Engineer: An aspartate sits on a strand of the target site, among aromatic and aliphatic side chains. The target is endoribonuclease YbeY from Thermotogae, and the binder is a nanobody, both numbered sequentially.

Target: MEIQIQNKTSKKIEESRISNIVEKVVKAELGERKIGMLNLLFTDDSEIRSINKEFRHRDEPTDVLSFQYGLEEEIVGDIVISLERISEQAGEFGNSFEEELYYILIHGVLHVLGHTHEGYDDEGEEIFSLQRNYYKRFVEEG

Starting nanobody: QVQLVESGGGLVQPGRSLRLSCAASGYSLRYAGVAWYRQAPGKQRELVASIYIGDFTYYADSVKGRFTISRDNGKNTVYLQMNSLKPEDTAVYYCNVPTDNYWGQGTQVTVSS

Analyst: That aspartate is the target's D78. The site spans several strands, a helix carrying E47 to F55, and loop residues from Y69 to I75. Every structure and binding effect here is computed, not measured.

Engineer: The first trial is G33A+Y52H. In the binder, G33 in CDR1 grazes target Y69, while Y52 in CDR2 rests against target Y69, I75 and D78. Would swapping the start for this variant improve our hit?

Analyst: Yes, a predicted improvement, and it becomes the parent. A33 meets Y69, while H52 keeps the tyrosine's contacts and adds a hydrogen bond to D78. A compact ring donating to a carboxylate plausibly helps, but either mutation could contribute.

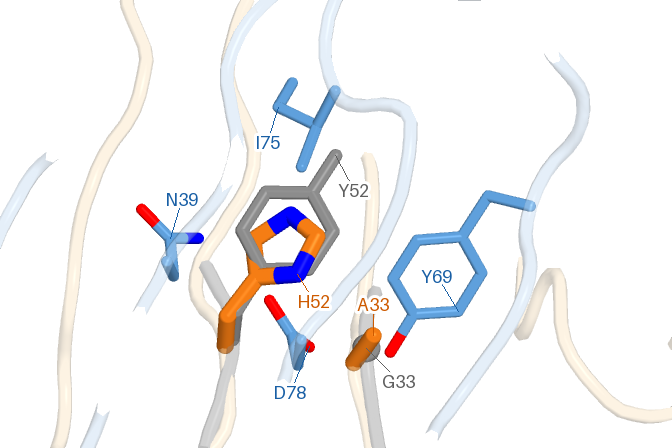
G33A+Y52H near target Y69, I75 and D78, with old side chains gray, new ones orange and target residues blue. These views use one predicted model apiece and draw its polar contacts as dashes; the discussion ignores those that don't recur across predictions.

Engineer: H52Y+Y58V restores the tyrosine and shortens CDR2's Y58, which lies against target E74 and I75. Tighter, looser or the same?

Analyst: Much looser, as modelled. Y52 reaches only I75, and V58 finds no steady partner. Losing both the D78 hydrogen bond and the ring at 58 probably weakens the hold on the target's loop.

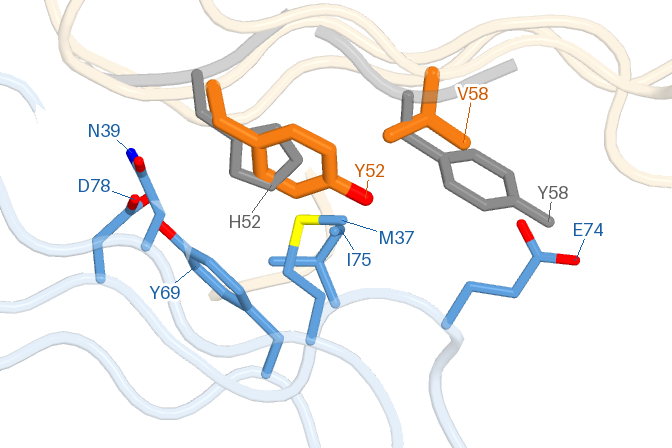
H52Y+Y58V near target Y69, E74, I75 and D78.

Engineer: What verdict would you give Y31F+F56R? CDR1's Y31 touches target S50, I51 and F55; CDR2's F56 covers target Q4, I5, Q6, N39, L40 and L41.

Analyst: Strongly unfavourable; predicted binding drops. F31 keeps the helix contacts and adds E54. R56 hydrogen-bonds to Q4 but retains only Q4 and Q6, and binder H52 loses D78. A flexible, charged chain seems a poor cover for these strands.

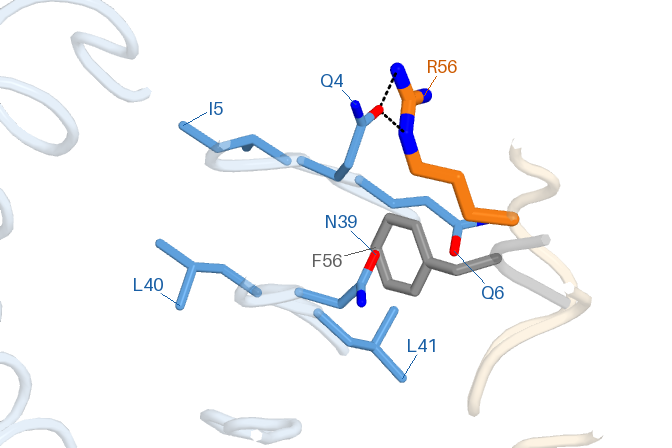
F56R near target Q4, Q6, N39 and L41.

Engineer: Y31F+G54T removes the same hydroxyl by the helix and enlarges CDR2's G54, which skims target Q6 and L41. Would it improve on the parent?

Analyst: No, a predicted setback. F31 again adds E54. T54 hydrogen-bonds to Q6, makes a backbone hydrogen bond with target K8, and touches L41 and E47. However, binder I53 loses target V80 and F56 loses I5, so the added contacts may displace CDR2.

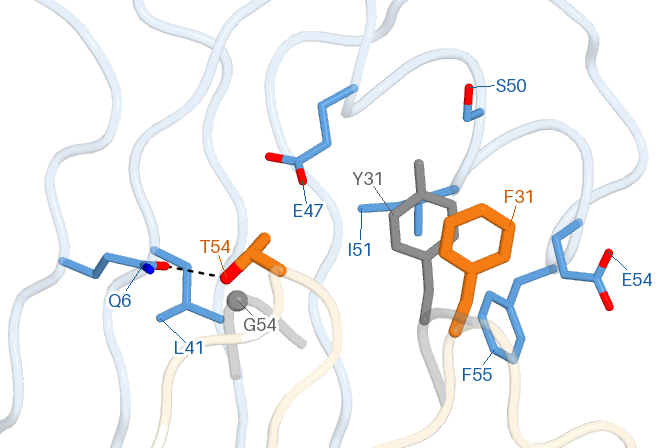
Y31F+G54T near target Q6, L41, E47 and E54.

Engineer: In S28R+I53Y, CDR1's S28 is only just in reach of target E54, and CDR2's I53 sits against target F67 and V80. Tighter or looser?

Analyst: Looser, by prediction. R28 forms a salt bridge with E54 but approaches the target's like-charged K53. Y53 adds I51 and D78, while binder Y31, A33 and F56 each lose contact. The larger ring may crowd its neighbours, though its effect isn't isolated.

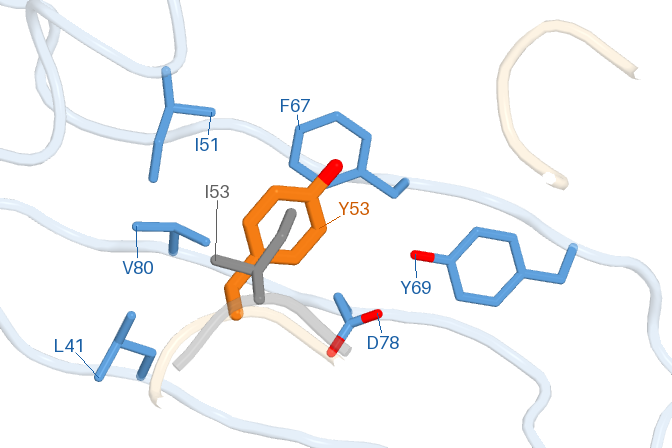
I53Y near target I51, F67, D78 and V80.

Engineer: Your verdict on H52F+G54A? H52 holds target Y69, I75 and D78; G54 lightly brushes Q6 and L41.

Analyst: Very unfavourable; computed binding falls. F52 touches only target N39, A54 meets E47, and binder I53 loses V80. Phenylalanine cannot hydrogen-bond to D78, and even a methyl at 54 may shift the loop.

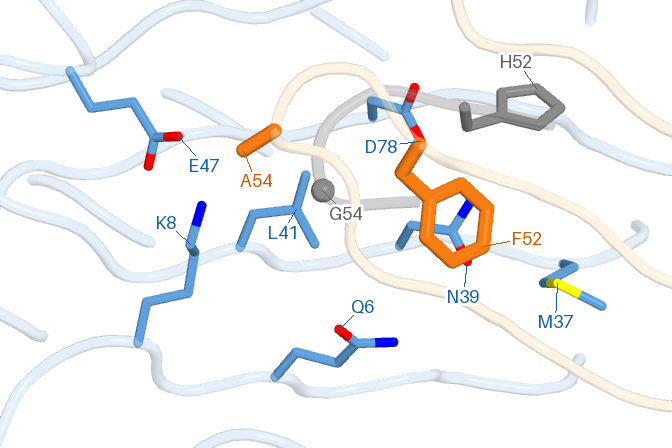
H52F+G54A near target N39, E47 and D78.

Engineer: Would S28R+F56Y improve our hit? S28 is at the fringe of target E54, and F56 spans the strands from Q4 to Q6 and N39 to L41.

Analyst: No, a large predicted setback, although R28 again pairs with E54. Y56 hydrogen-bonds to Q4 but gives up I5 and N39 through L41, as arginine did. The hydroxyl may draw the ring out of its seat.

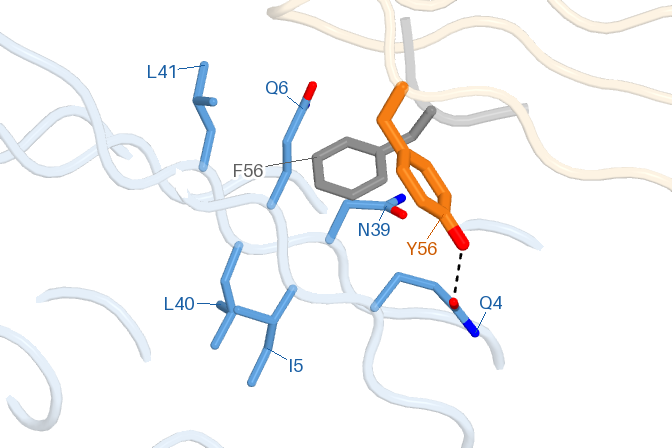
F56Y near target Q4, Q6, N39 and L41.

Engineer: Y27R+Y58T changes CDR1's Y27, which hardly reaches target F55, and Y58, which leans on target E74 and I75. Which way does binding go?

Analyst: Much looser in the model. R27 remains peripheral. T58 touches target M37 instead of the loop, and binder H52 loses Y69. Like valine, threonine is probably too short to replace the ring.

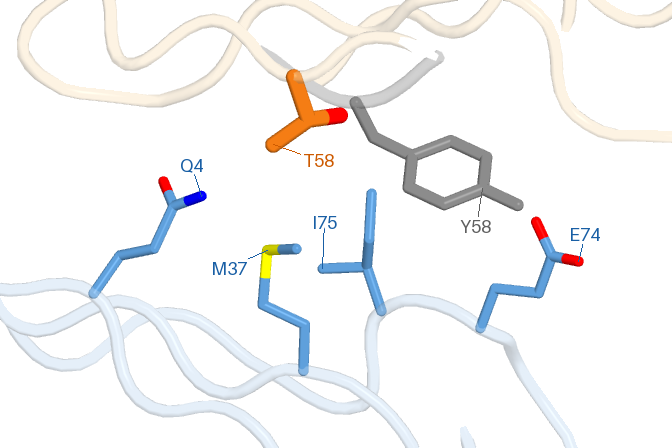
Y58T near target M37, E74 and I75.

Engineer: What about S28G+G54W? S28 has only a glancing contact with target E54, as G54 does with Q6 and L41.

Analyst: Strongly unfavourable in prediction. The nanobody has no reliable modelled placement, so contacts cannot explain the result. Tryptophan may simply not fit at 54.

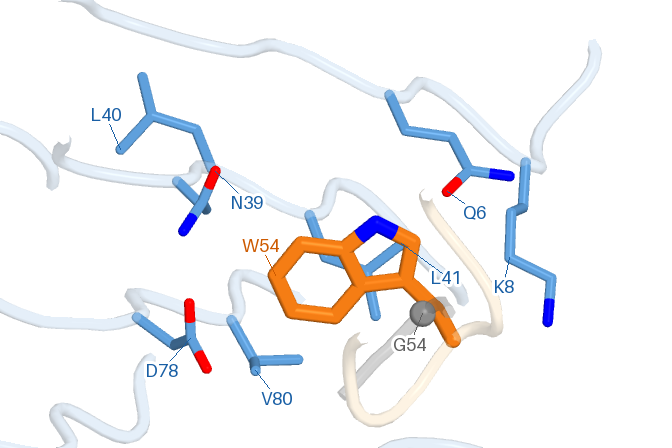
G54W near target Q6, K8 and L41.

Engineer: Would Y31E+G54H beat the parent? It replaces the ring against target S50, I51 and F55, and the glycine beside Q6 and L41.

Analyst: No, a large computed setback, with the binding position too uncertain to interpret. Glutamate near the target's acidic E47 and E54 could be repelled, and histidine adds bulk at 54, but both are guesses.

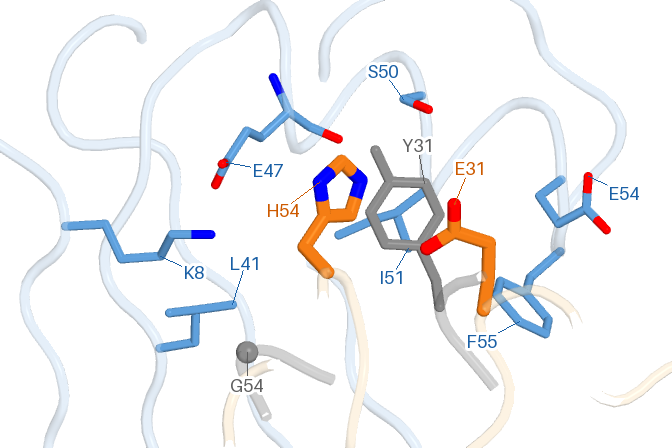
Y31E+G54H near target L41, E47, I51 and E54.

Engineer: F56V+Y58G removes the rings over the target's strands and its E74 and I75. Tighter, looser or the same?

Analyst: Predicted to be far looser. V56 keeps only Q4 and N39, and G58 scarcely reaches the loop. Binder I53 gains a backbone hydrogen bond with N39, apparently too little to offset the lost surface.

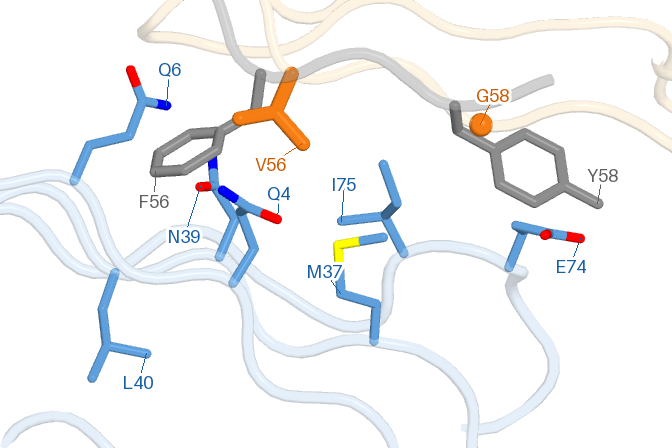
F56V+Y58G near target Q4, N39, E74 and I75.

Engineer: What verdict would you give P98K+T99Q? Both original residues are in CDR3 and touch target Y69.

Analyst: Favourable; predicted binding rises, and this becomes the parent. K98 keeps Y69 and forms a salt bridge with target E73, while Q99 reaches F55 and F67. Binder Y31 gains E47 and I53 gains I51, though A33 loses Y69. Longer chains seem to reach acidic and aromatic partners the shorter ones missed; the credit can't be divided.

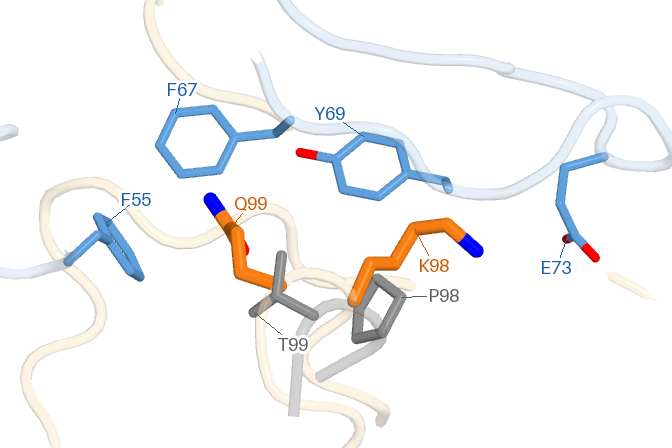
P98K+T99Q near target F55, F67, Y69 and E73.

Engineer: Would Y31T+H52N improve on that parent? Y31 now touches target E47, S50, I51 and F55, and H52 still holds Y69, I75 and D78.

Analyst: No, a large modelled setback. T31 keeps only I51, N52 moves to target N39, and binder F56 loses N39 through L41. Asparagine can donate a hydrogen bond but makes none to D78 here, suggesting that histidine's shape matters too.

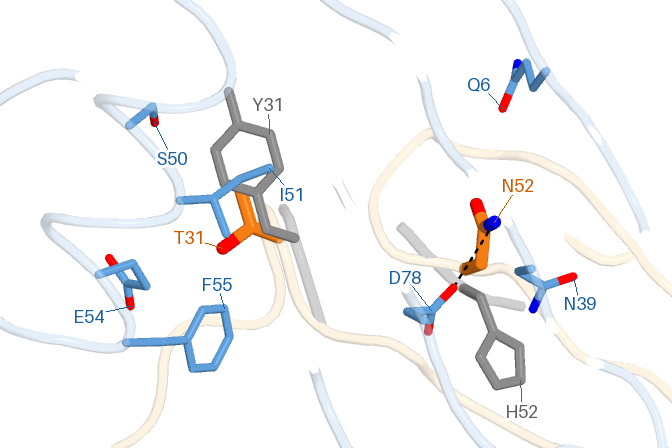
Y31T+H52N near target N39, I51, F55 and D78.

Engineer: In S28A+G54L, S28 remains marginal at target E54, while G54 now has a backbone hydrogen bond with Q6. Tighter or looser?

Analyst: Considerably looser, as computed. A28 stays marginal. L54 contacts target K8, L41 and E47 but lacks the Q6 bond, and binder H52, F56 and Y58 each lose a partner. Again, a side chain at 54 appears to unseat CDR2.

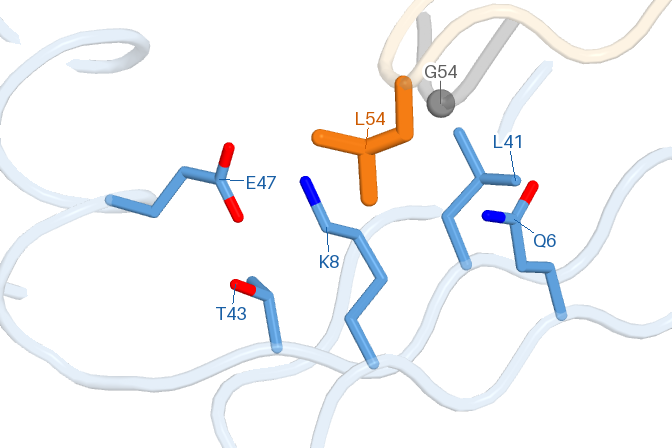
G54L near target Q6, K8, L41 and E47.

Engineer: Your verdict on A32G+A33S? In CDR1, A32 grazes target F55, and A33 is just within reach of Y69 and D78.

Analyst: Neutral; predicted binding is about flat, and the parent stays. G32 is still peripheral. S33 hydrogen-bonds to Y69 and D78, while binder G54 loses its bond with Q6. The gains and the loss may cancel.

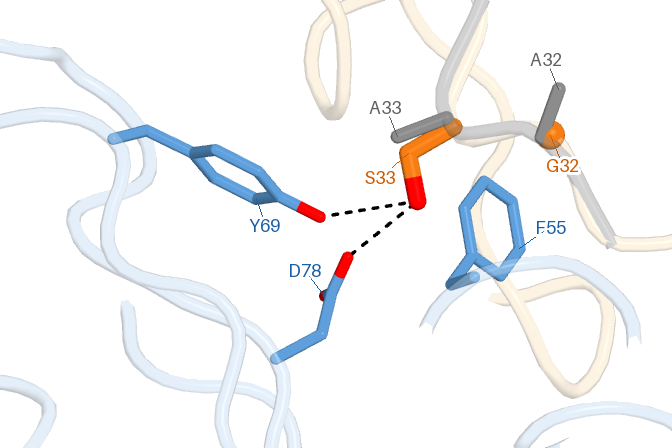
A32G+A33S near target F55, Y69 and D78.

Engineer: Would G54L+F56M be an improvement? It changes the glycine bonded to target Q6 and the ring spread across the neighbouring strands.

Analyst: No, a predicted setback. L54 touches target K8, L41, T43 and E47, again without the Q6 bond. M56 keeps all the ring's partners except L40. The drop is smaller than with S28A+G54L, so flexible, nonpolar methionine may accommodate the shifted loop.

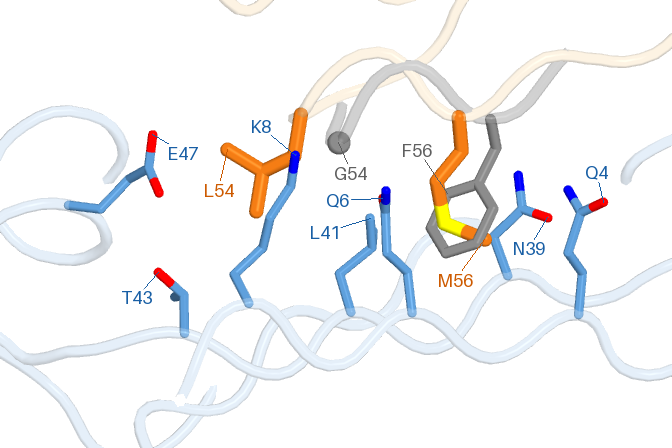
G54L+F56M near target Q6, N39, L41 and E47.

Engineer: Y27E+S50L changes Y27, at the edge of target F55, and the binder's own S50 in CDR2, which skims target I75. How does binding move?

Analyst: Far looser, by prediction. L50 meets I75, but E27 lies near the target's like-charged E54. Binder Y31 loses F55, and H52 loses packing against Y69 and D78. Repulsion, crowding or both could be responsible.

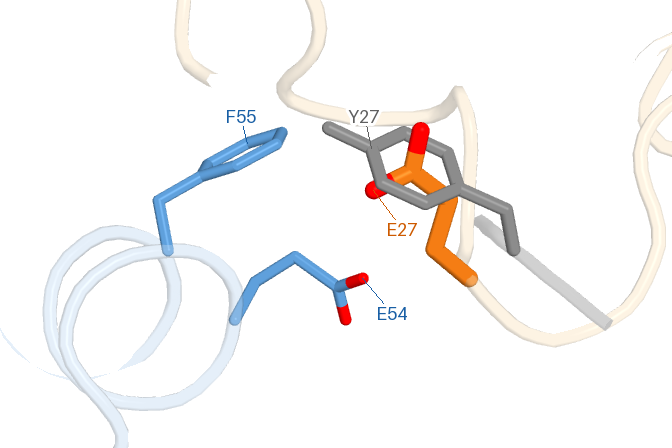
Y27E near target E54 and F55.

Engineer: Which design comes out best overall?

Analyst: The one carrying G33A+Y52H+P98K+T99Q. It is predicted to bind far better than the start, with a confidently modelled interface.

Final nanobody: QVQLVESGGGLVQPGRSLRLSCAASGYSLRYAAVAWYRQAPGKQRELVASIHIGDFTYYADSVKGRFTISRDNGKNTVYLQMNSLKPEDTAVYYCNVKQDNYWGQGTQVTVSS

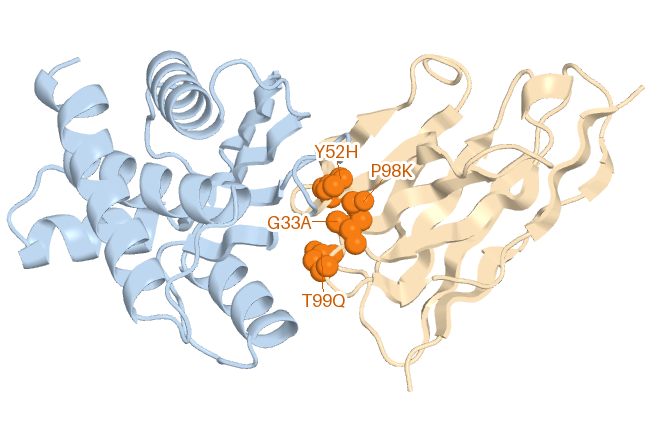
The whole final complex, with the target pale blue, the binder pale orange and side chains that differ from the start as orange spheres.

Engineer: What does this target want from a binder?

Analyst: The predictions favor a CDR2 with histidine at 52 bonding to target D78, isoleucine at 53 against I51, F67 and V80, and glycine at 54 beside Q6. They favor phenylalanine at 56 across the strands and tyrosine at 58 on the target's E74 and I75, with framework L47 also touching E74. Around that core, they favor an aromatic at binder position 31 on the helix, a small residue at 33, lysine at 98 for target E73, and glutamine at 99 for F55 and F67.

Mutations came in pairs, so individual preferences are inferences. Still, the predictions argue against side chains at 54, polar tips at 56, short residues at 31 or 58, and acidic residues near the target's E54. An extra hydrogen bond or salt bridge seems worth little when it comes at the cost of the existing fit.